The target is a TerB family tellurite resistance protein from a Myxococcales bacterium, possibly a single domain of it.

Target sequence: MTLDDLEPHERLAFAGLVRTMVRADGVLTAAESAALSTLAREVGSLRFWRCMTEAQQALPDMEDLSDAARNVSRPPVQQWIYEVLVGMAAADGNMGEAEGRLLDWLRALWGL

Starting nanobody, numbered sequentially along the chain: EVQLVESGGGLVQAGGSLRLSCVASGISISNHRLAWYRQPPGNERDWVATIRRSKTRYADSVKGRFTVSRDNAKNTLYLQMNSLEPEDTATYYCWDFDSSIWGQGTLVTVSS

Predicted structure:
Amino acid sequence: MTLDDLEPHERLAFAGLVRTMVRADGVLTAAESAALSTLAREVGSLRFWRCMTEAQQALPDMEDLSDAARNVSRPPVQQWIYEVLVGMAAADGNMGEAEGRLLDWLRALWGL
Amino acid sequence: EVQLVESGGGLVQAGGSLRLSCVASGISISNHRLAWYRQPPGNERDWVATIRRSKTRYADSVKGRFTVSRDNAKNTLYLQMNSLEPEDTATYYCWDFDSSIWGQGTLVTVSS
Repeated sequence: MTLDDLEPHERLAFAGLVRTMVRADGVLTAAESAALSTLAREVGSLRFWRCMTEAQQALPDMEDLSDAARNVSRPPVQQWIYEVLVGMAAADGNMGEAEGRLLDWLRALWGL
Repeated sequence: EVQLVESGGGLVQAGGSLRLSCVASGISISNHRLAWYRQPPGNERDWVATIRRSKTRYADSVKGRFTVSRDNAKNTLYLQMNSLEPEDTATYYCWDFDSSIWGQGTLVTVSS
């Protein structure tokens, strides 16, 4: 699945969740940076970085993110986003508590 | 039937202003998270601005020039666009996060 497969509001939510995951522990590791670069190549680099910039501006806090995530209603999209986030959390072999909480919250929200 | 209908688009010279409207019918948009997106010719639909309650967010490319607002009594979302530039040429869409509904769009063409 690529960003072309997502609707605009789904892309925004996806980018917001990715951004929140990589900033969850307050430190961007080399592994996380590499995972972002790999993800960007897989989903469309230009579109991915534009979405990340849009998410920073549109979804700066958890209330904004929560609203955006609730509006991702297609189960295949929910499952794909969740799997991408799990892969990113596992990128350095070490899942932080904040990353775990984000994944637990998202799983509950989407009934995964 | 629930609908969002945009209007107010048209041809305008650079430096000019337009006000777009998005009228909701079949639902109340009070307290809804609402957004404007735009799709430049040959490009993706990009986020422009969001409003929820009194909180607004803007893409950096429009900050200071565009103002999103709403009139709950008229069930209408507005976008005031000032200091228009040719790069603002696009079809503008309203989006309601709470009902997951797009409007059909209104074309804005900014001539130099």

All structures and effects described here come from computational prediction and may differ from real binding.

The first variant puts glycine in place of Arg53 and leucine in place of Arg57, both in the binder's CDR2. Predicted affinity increases. Arg53 gives up its salt bridge to target Glu63, as does the binder's Lys55. Leu57 lies against target Pro60, as the arginine did, but cannot pair with target Asp61 and Asp64. In the framework, binder Trp47 gains a backbone hydrogen bond to target Glu54. A nonpolar side chain may suit the proline ring better, though the edits' effects cannot be separated here. Both are carried into the parent sequence.

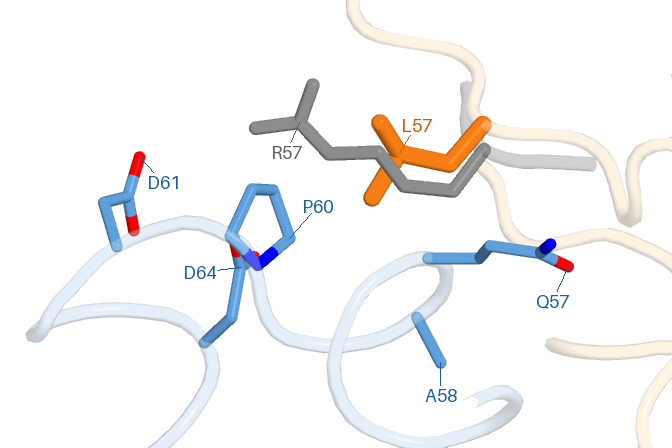
Leucine in place of Arg57 near target Pro60, Asp61 and Asp64, with the old side chain gray, the new one orange and target residues blue. The close-ups each come from a single predicted structure, whose polar contacts are dashed; some don't hold up in repeat predictions, and the text doesn't count them.

Next come glycine in place of Arg33 in CDR1 and isoleucine in place of Phe97 in CDR3. The calculation strongly disfavors the pair, and the nanobody is no longer placed reliably. In the parent sequence, Arg33 packs against target Asp64 and Asp67 and forms salt bridges with them, while Phe97 rests on target Asn71 and hydrogen-bonds to it through the backbone. Either loss could be responsible.

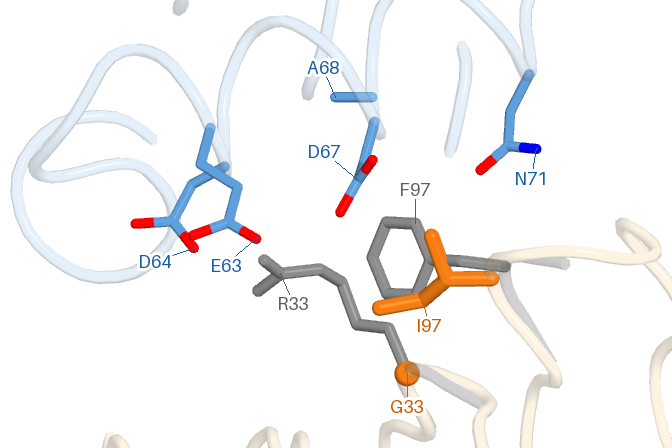
Glycine in place of Arg33 and isoleucine in place of Phe97, overlaid on the parent pose near target Asp64, Asp67 and Asn71.

Asparagine in place of Arg33, with leucine in place of Arg52 in CDR2, is predicted to weaken binding greatly. The binding mode becomes uncertain. Arg52 normally pairs with target Glu63 and Asp67, next to the carboxylates held by Arg33, so this variant probably leaves an acidic stretch of helix without enough opposing charge.

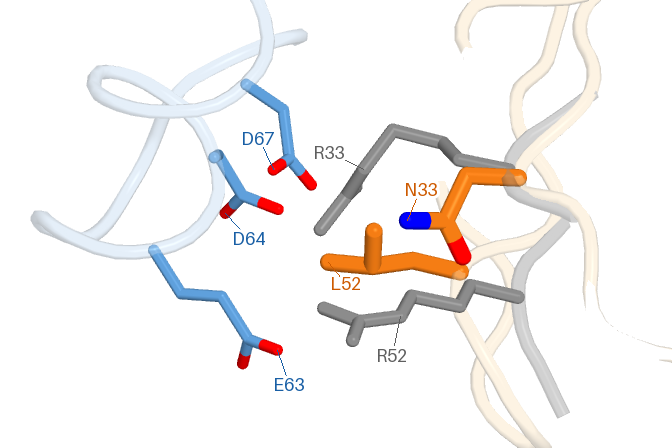
Asparagine in place of Arg33 and leucine in place of Arg52, superimposed on the parent pose by target Glu63, Asp64 and Asp67.

With serine in place of Arg33 and arginine in place of Tyr58 in CDR2, predicted affinity decreases sharply. No dependable complex emerges. Tyr58 only grazes target Gln57, so the loss of Arg33's salt bridges is the likelier cause, and a positive charge added elsewhere does not compensate.

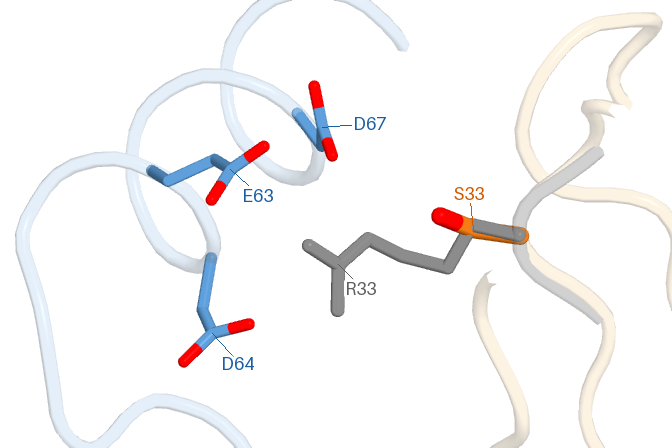
Serine in place of Arg33, set on the parent pose beside target Glu63, Asp64 and Asp67.

Isoleucine in place of Phe97, on its own, leaves predicted affinity about the same. Packing on target Asn71 goes, but the backbone hydrogen bond stays, and binder Arg52 takes over from Arg33 in pairing with target Asp64. The aromatic ring appears dispensable, which points to Gly33 as the damaging half of the earlier pair. The parent sequence keeps Phe97.

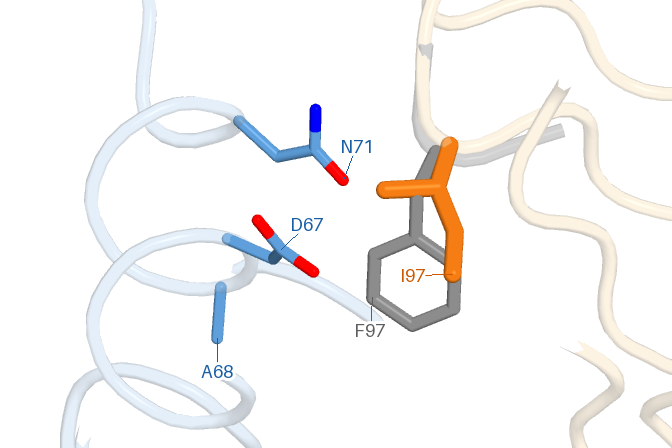
Isoleucine in place of Phe97, with target Asp67, Ala68 and Asn71.

A variant carrying only leucine in place of Arg33 is heavily disfavored by the calculation. The model cannot settle on a position for the binder. Leucine offers packing surface but no charge or hydrogen bond donor for target Asp64 and Asp67, which suggests that bulk alone is not what this site needs.

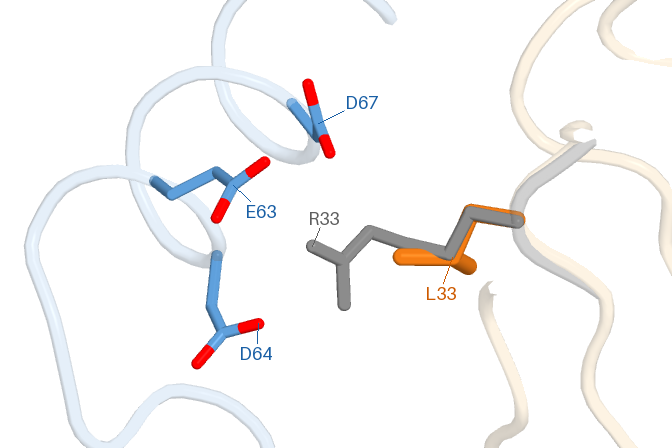
Leucine in place of Arg33, overlaid on the parent pose near target Glu63, Asp64 and Asp67.

Alanine in place of Leu57 and glutamine in place of Phe97 together bring a large decrease in predicted affinity. Ala57 loses target Pro60 and only brushes target Gln57 and Ala58. Gln97 keeps the backbone bond to target Asn71, without the packing. Binder Trp47 trades its bond to target Glu54 for contact with target Leu12, and binder Asp60 stops packing on target Gln57. Since position 97 tolerates isoleucine, the shortened side chain at 57 is the stronger suspect, though it is not tested alone.

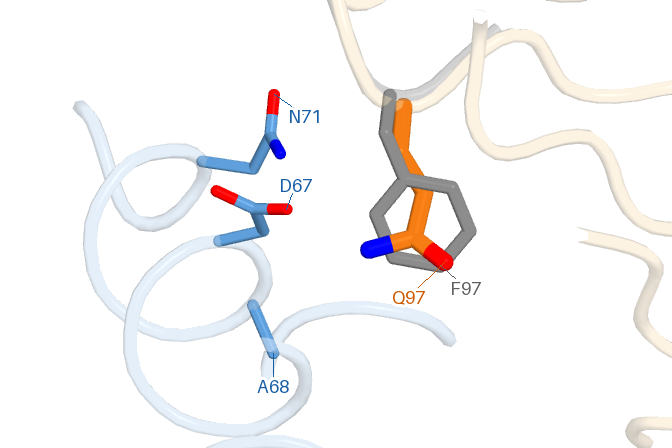
Glutamine in place of Phe97, beside target Asp67, Ala68 and Asn71.

Serine in place of Arg33 returns, now with tryptophan in place of Tyr58. The combination is predicted to weaken binding severely, and its placement is unreliable. A larger ring at the edge of the interface, like arginine before it, apparently cannot make up for the lost pairing with target Asp64 and Asp67.

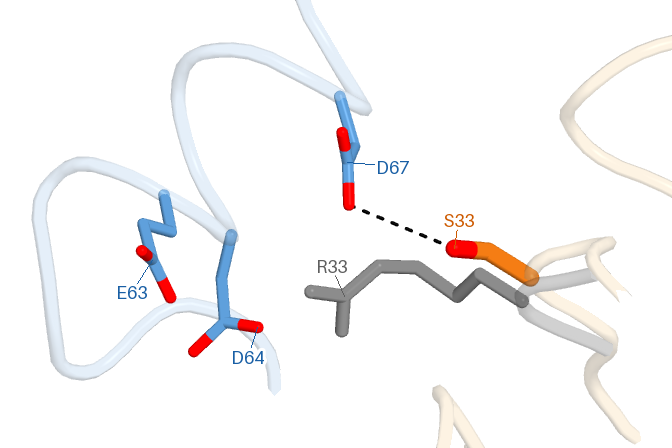
Serine in place of Arg33, shown with target Glu63, Asp64 and Asp67.

Arginine in place of Ser100 in CDR3 is predicted to strengthen binding. The serine hydrogen-bonds to target Asn71, whereas the longer arginine reaches the backbone of target Arg70, and binder Trp95 picks up a hydrogen bond to Asn71. The benefit plausibly comes from adding a backbone contact while Asn71 still has a partner. Arg100 joins the parent sequence.

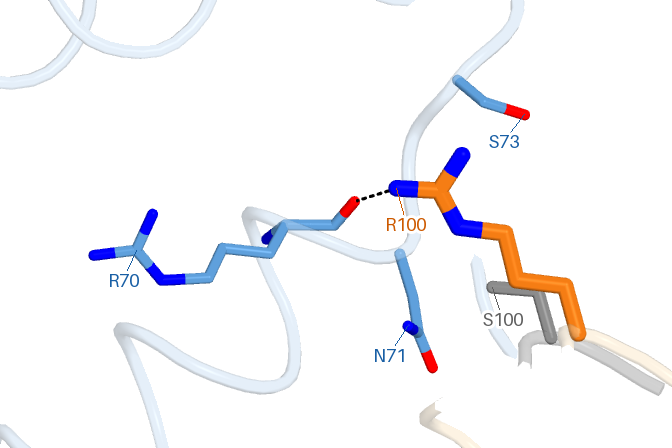
Arginine in place of Ser100, near target Arg70, Asn71 and Ser73.

The calculation is essentially indifferent to arginine in place of Lys55 in CDR2. Either side chain forms salt bridges with target Asp61 and Asp64, so the positive charge seems to matter more than the group that carries it. Lys55 stays.

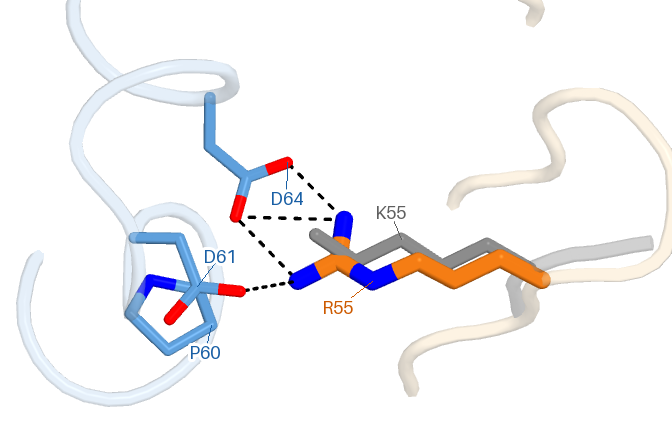
Arginine in place of Lys55, with target Pro60, Asp61 and Asp64.

Predicted affinity decreases steeply with asparagine in place of Leu57. The new residue still touches target Pro60. Elsewhere, binder Trp47 stops packing on target Glu54, and binder Glu44 gains a salt bridge to target Arg50. These shifts hardly explain so large a loss, but a polar amide is probably a poorer match for the proline ring than leucine, despite their similar size.

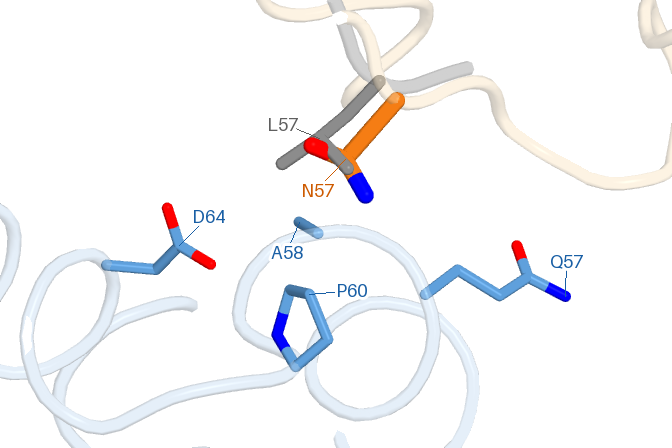
Asparagine in place of Leu57, among target Gln57, Ala58, Pro60 and Asp64.

A variant with asparagine in place of Arg52 and glutamate in place of Phe97 is strongly disfavored by the calculation. Its docking cannot be trusted. The first edit removes the charge facing target Glu63 and Asp67, and the second puts a carboxylate where Phe97 now packs on target Asp67 and Asn71. Lost attraction and added repulsion may both contribute.

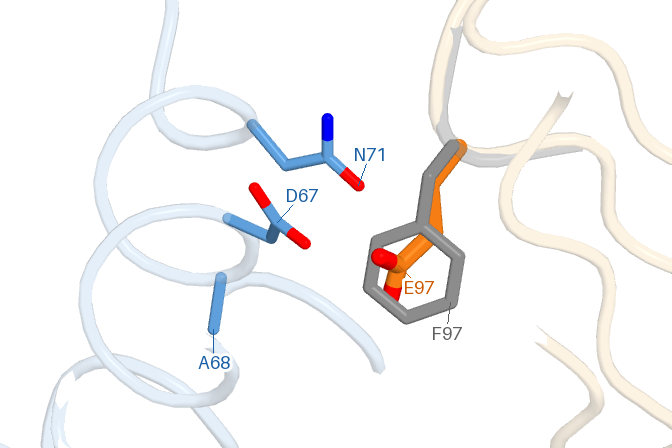
Glutamate in place of Phe97, superimposed on the parent pose near target Asp67, Ala68 and Asn71.

Histidine in place of Arg33, together with asparagine in place of Phe97, makes little difference to predicted affinity. His33 has only a glancing contact with target Asp67, but binder Arg52 extends its pairing to target Asp64. Asn97 packs on target Asn71 and adds a hydrogen bond to the existing backbone one. Binder Arg100 also bonds to Asn71, replacing Trp95, and binder Glu44 pairs with target Arg50. These gains may offset the missing arginine, so salt bridges from position 33 are not an absolute requirement. Neither edit is kept.

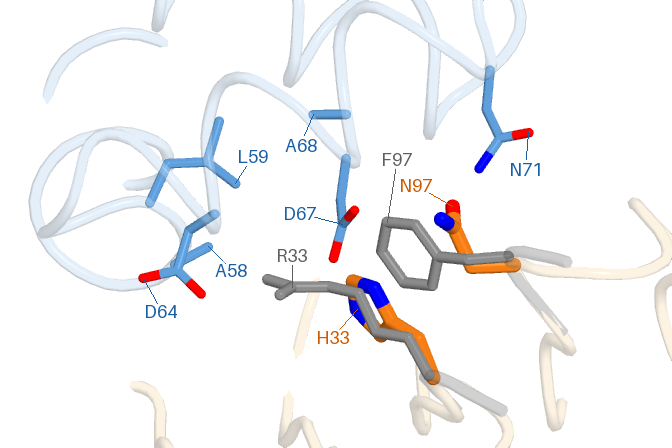
Histidine in place of Arg33 and asparagine in place of Phe97, with target Asp64, Asp67 and Asn71.

Arginine in place of Leu57 and serine in place of Arg100 restore the starting residues at those positions. Binding is predicted to weaken markedly. Arg57 regains its salt bridges to target Asp61 and Asp64, and binder Lys55 again reaches target Glu63. However, Ser100 loses the target Arg70 backbone and scarcely meets Asn71, binder Trp95 loses its bond to Asn71, and binder Trp47 no longer packs on target Glu54. The edits may share responsibility, but extra salt bridges evidently do not guarantee a better prediction.

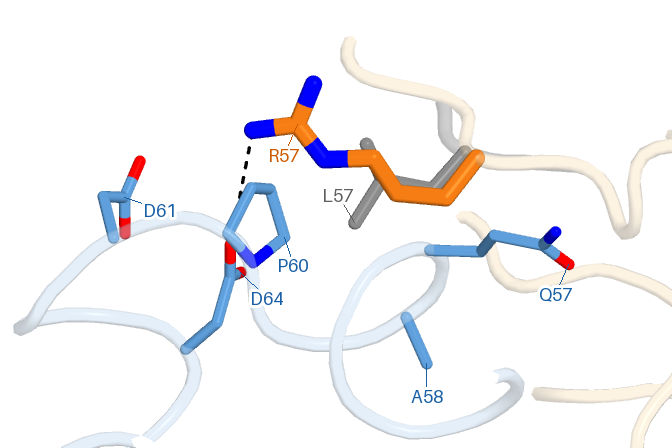
Arginine in place of Leu57, near target Pro60, Asp61 and Asp64.

Tyrosine in place of Arg33 and threonine in place of Tyr58 produce a major decrease in predicted affinity. The complex is left poorly defined. A bulky, neutral ring is probably a poor substitute for arginine against target Asp64 and Asp67, although a contribution from Thr58 cannot be excluded.

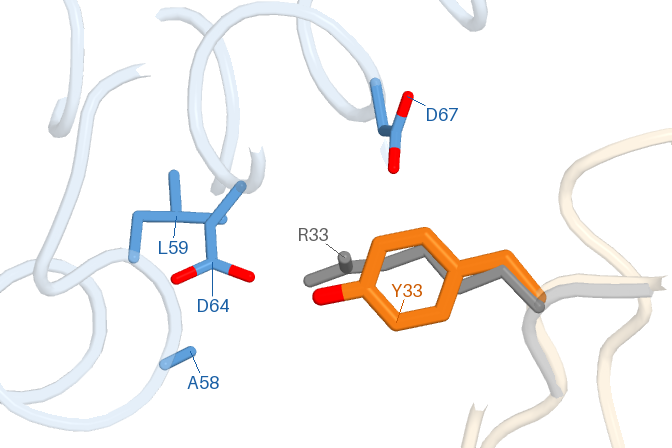
Tyrosine in place of Arg33, laid over the parent pose beside target Asp64 and Asp67.

Methionine in place of Arg33 is predicted to weaken binding substantially, and the binder's location again becomes doubtful. Methionine is long and flexible like arginine, but uncharged. As with leucine, a nonpolar side chain seems ill suited to the target's aspartates.

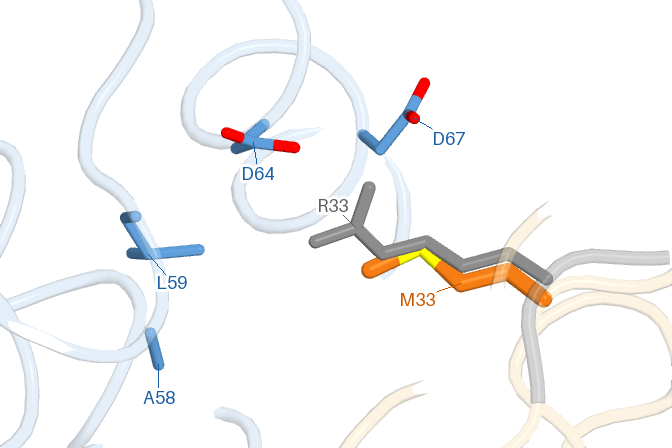
Methionine in place of Arg33, with target Ala58, Leu59, Asp64 and Asp67.

Lysine in place of Arg33 is favored by the calculation. It keeps the salt bridges to target Asp64 and Asp67 and the packing on Asp67, giving up only the packing on Asp64. Binder Trp47 also comes to rest on target Leu12. The retained charge likely explains why lysine is tolerated, and its slimmer tip may let the binder seat better, though the contacts do not establish that. Lys33 enters the parent sequence.

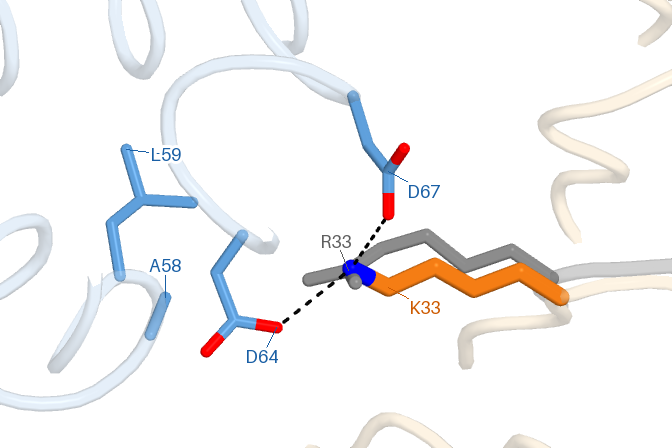
Lysine in place of Arg33, with target Ala58, Leu59, Asp64 and Asp67.

With glycine in place of Ser30 in CDR1 and threonine in place of Ser99 in CDR3, predicted affinity is largely unchanged. Neither position touches the target consistently before or after, so there is probably little to gain or lose. Both serines remain.

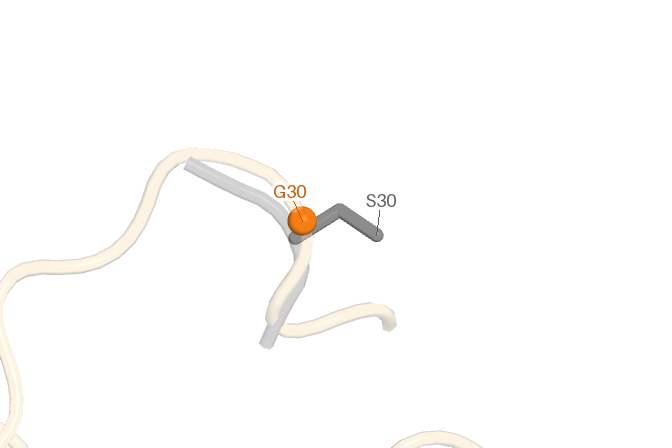
Glycine in place of Ser30, with no target residue close enough to draw.

Threonine in place of Ser28 in CDR1, with lysine in place of Arg52, has no appreciable effect on predicted binding. Position 28 makes no lasting contact either way. Lys52 loses the salt bridges to target Glu63 and Asp67 and retains only a faint contact with Glu63. The contacts do not explain why this costs so little, but keeping a positive charge near the acidic patch may be enough. The parent sequence is unchanged.

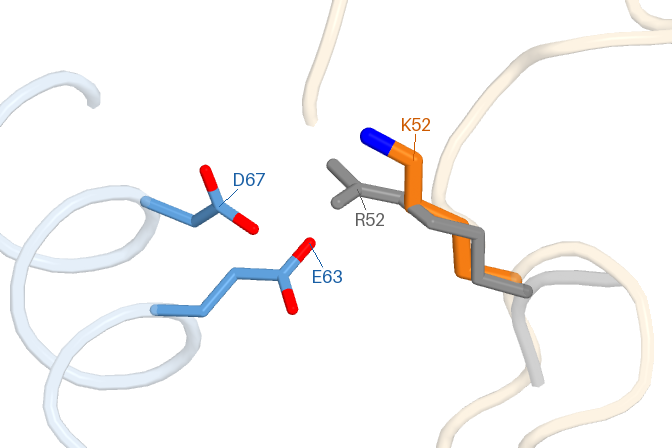
Lysine in place of Arg52, near target Glu63 and Asp67.

The best design overall carries lysine in place of Arg33, glycine in place of Arg53, leucine in place of Arg57 and arginine in place of Ser100. The calculation favors it by a wide margin over the starting nanobody and models its interface with confidence.

Final sequence: EVQLVESGGGLVQAGGSLRLSCVASGISISNHKLAWYRQPPGNERDWVATIRGSKTLYADSVKGRFTVSRDNAKNTLYLQMNSLEPEDTATYYCWDFDSRIWGQGTLVTVSS

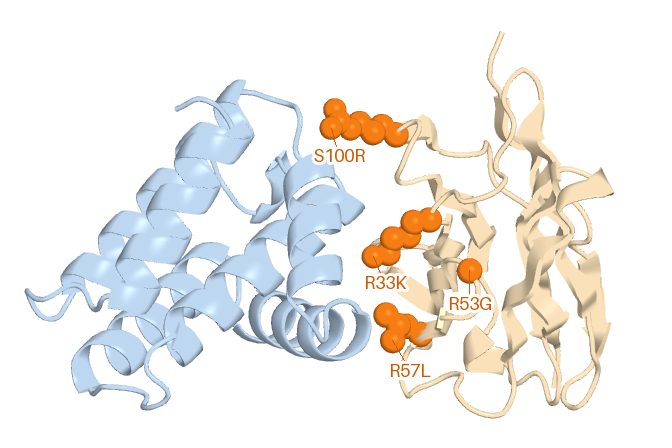
The final complex, with the target pale blue, the binder pale orange and the side chains that differ from the start as orange spheres.

Against this target, the predictions favor positive side chains facing Asp61, Glu63, Asp64 and Asp67. Binder position 33 is especially sensitive, with lysine preferred to arginine. Every other replacement appears only in strongly disfavored variants, except histidine paired with Asn97. Lysine or arginine serves at 52 and 55, while neutral residues at 52 appear only in disfavored pairs. More positive charge is not always preferred: the best design has glycine at 53 and leucine at 57, where a sizeable nonpolar side chain seems to suit target Pro60. Asparagine is disfavored at 57, and alanine and arginine are suspect.

In CDR3, the predictions favor arginine at 100 reaching the backbone of target Arg70, with Trp95 and the backbone of residue 97 holding target Asn71. The side chain at 97 has some freedom, though an acidic one near target Asp67 looks best avoided.

The rest of the modelled interface comes from the framework and is untested by these edits. Binder Tyr37, Arg45 and Trp102 pack on target Pro8, and binder Trp47 covers target Leu12, Glu54, Gln57 and Ala58. Binder Glu44 pairs with target Arg11 and Arg47, binder Asp46 pairs with target Arg50, and binder Asp60 hydrogen-bonds to target Gln57. The designs the predictions favor keep these contacts while supplying positive charge to the acidic patch, leucine to Pro60 and hydrogen bonds to Arg70 and Asn71.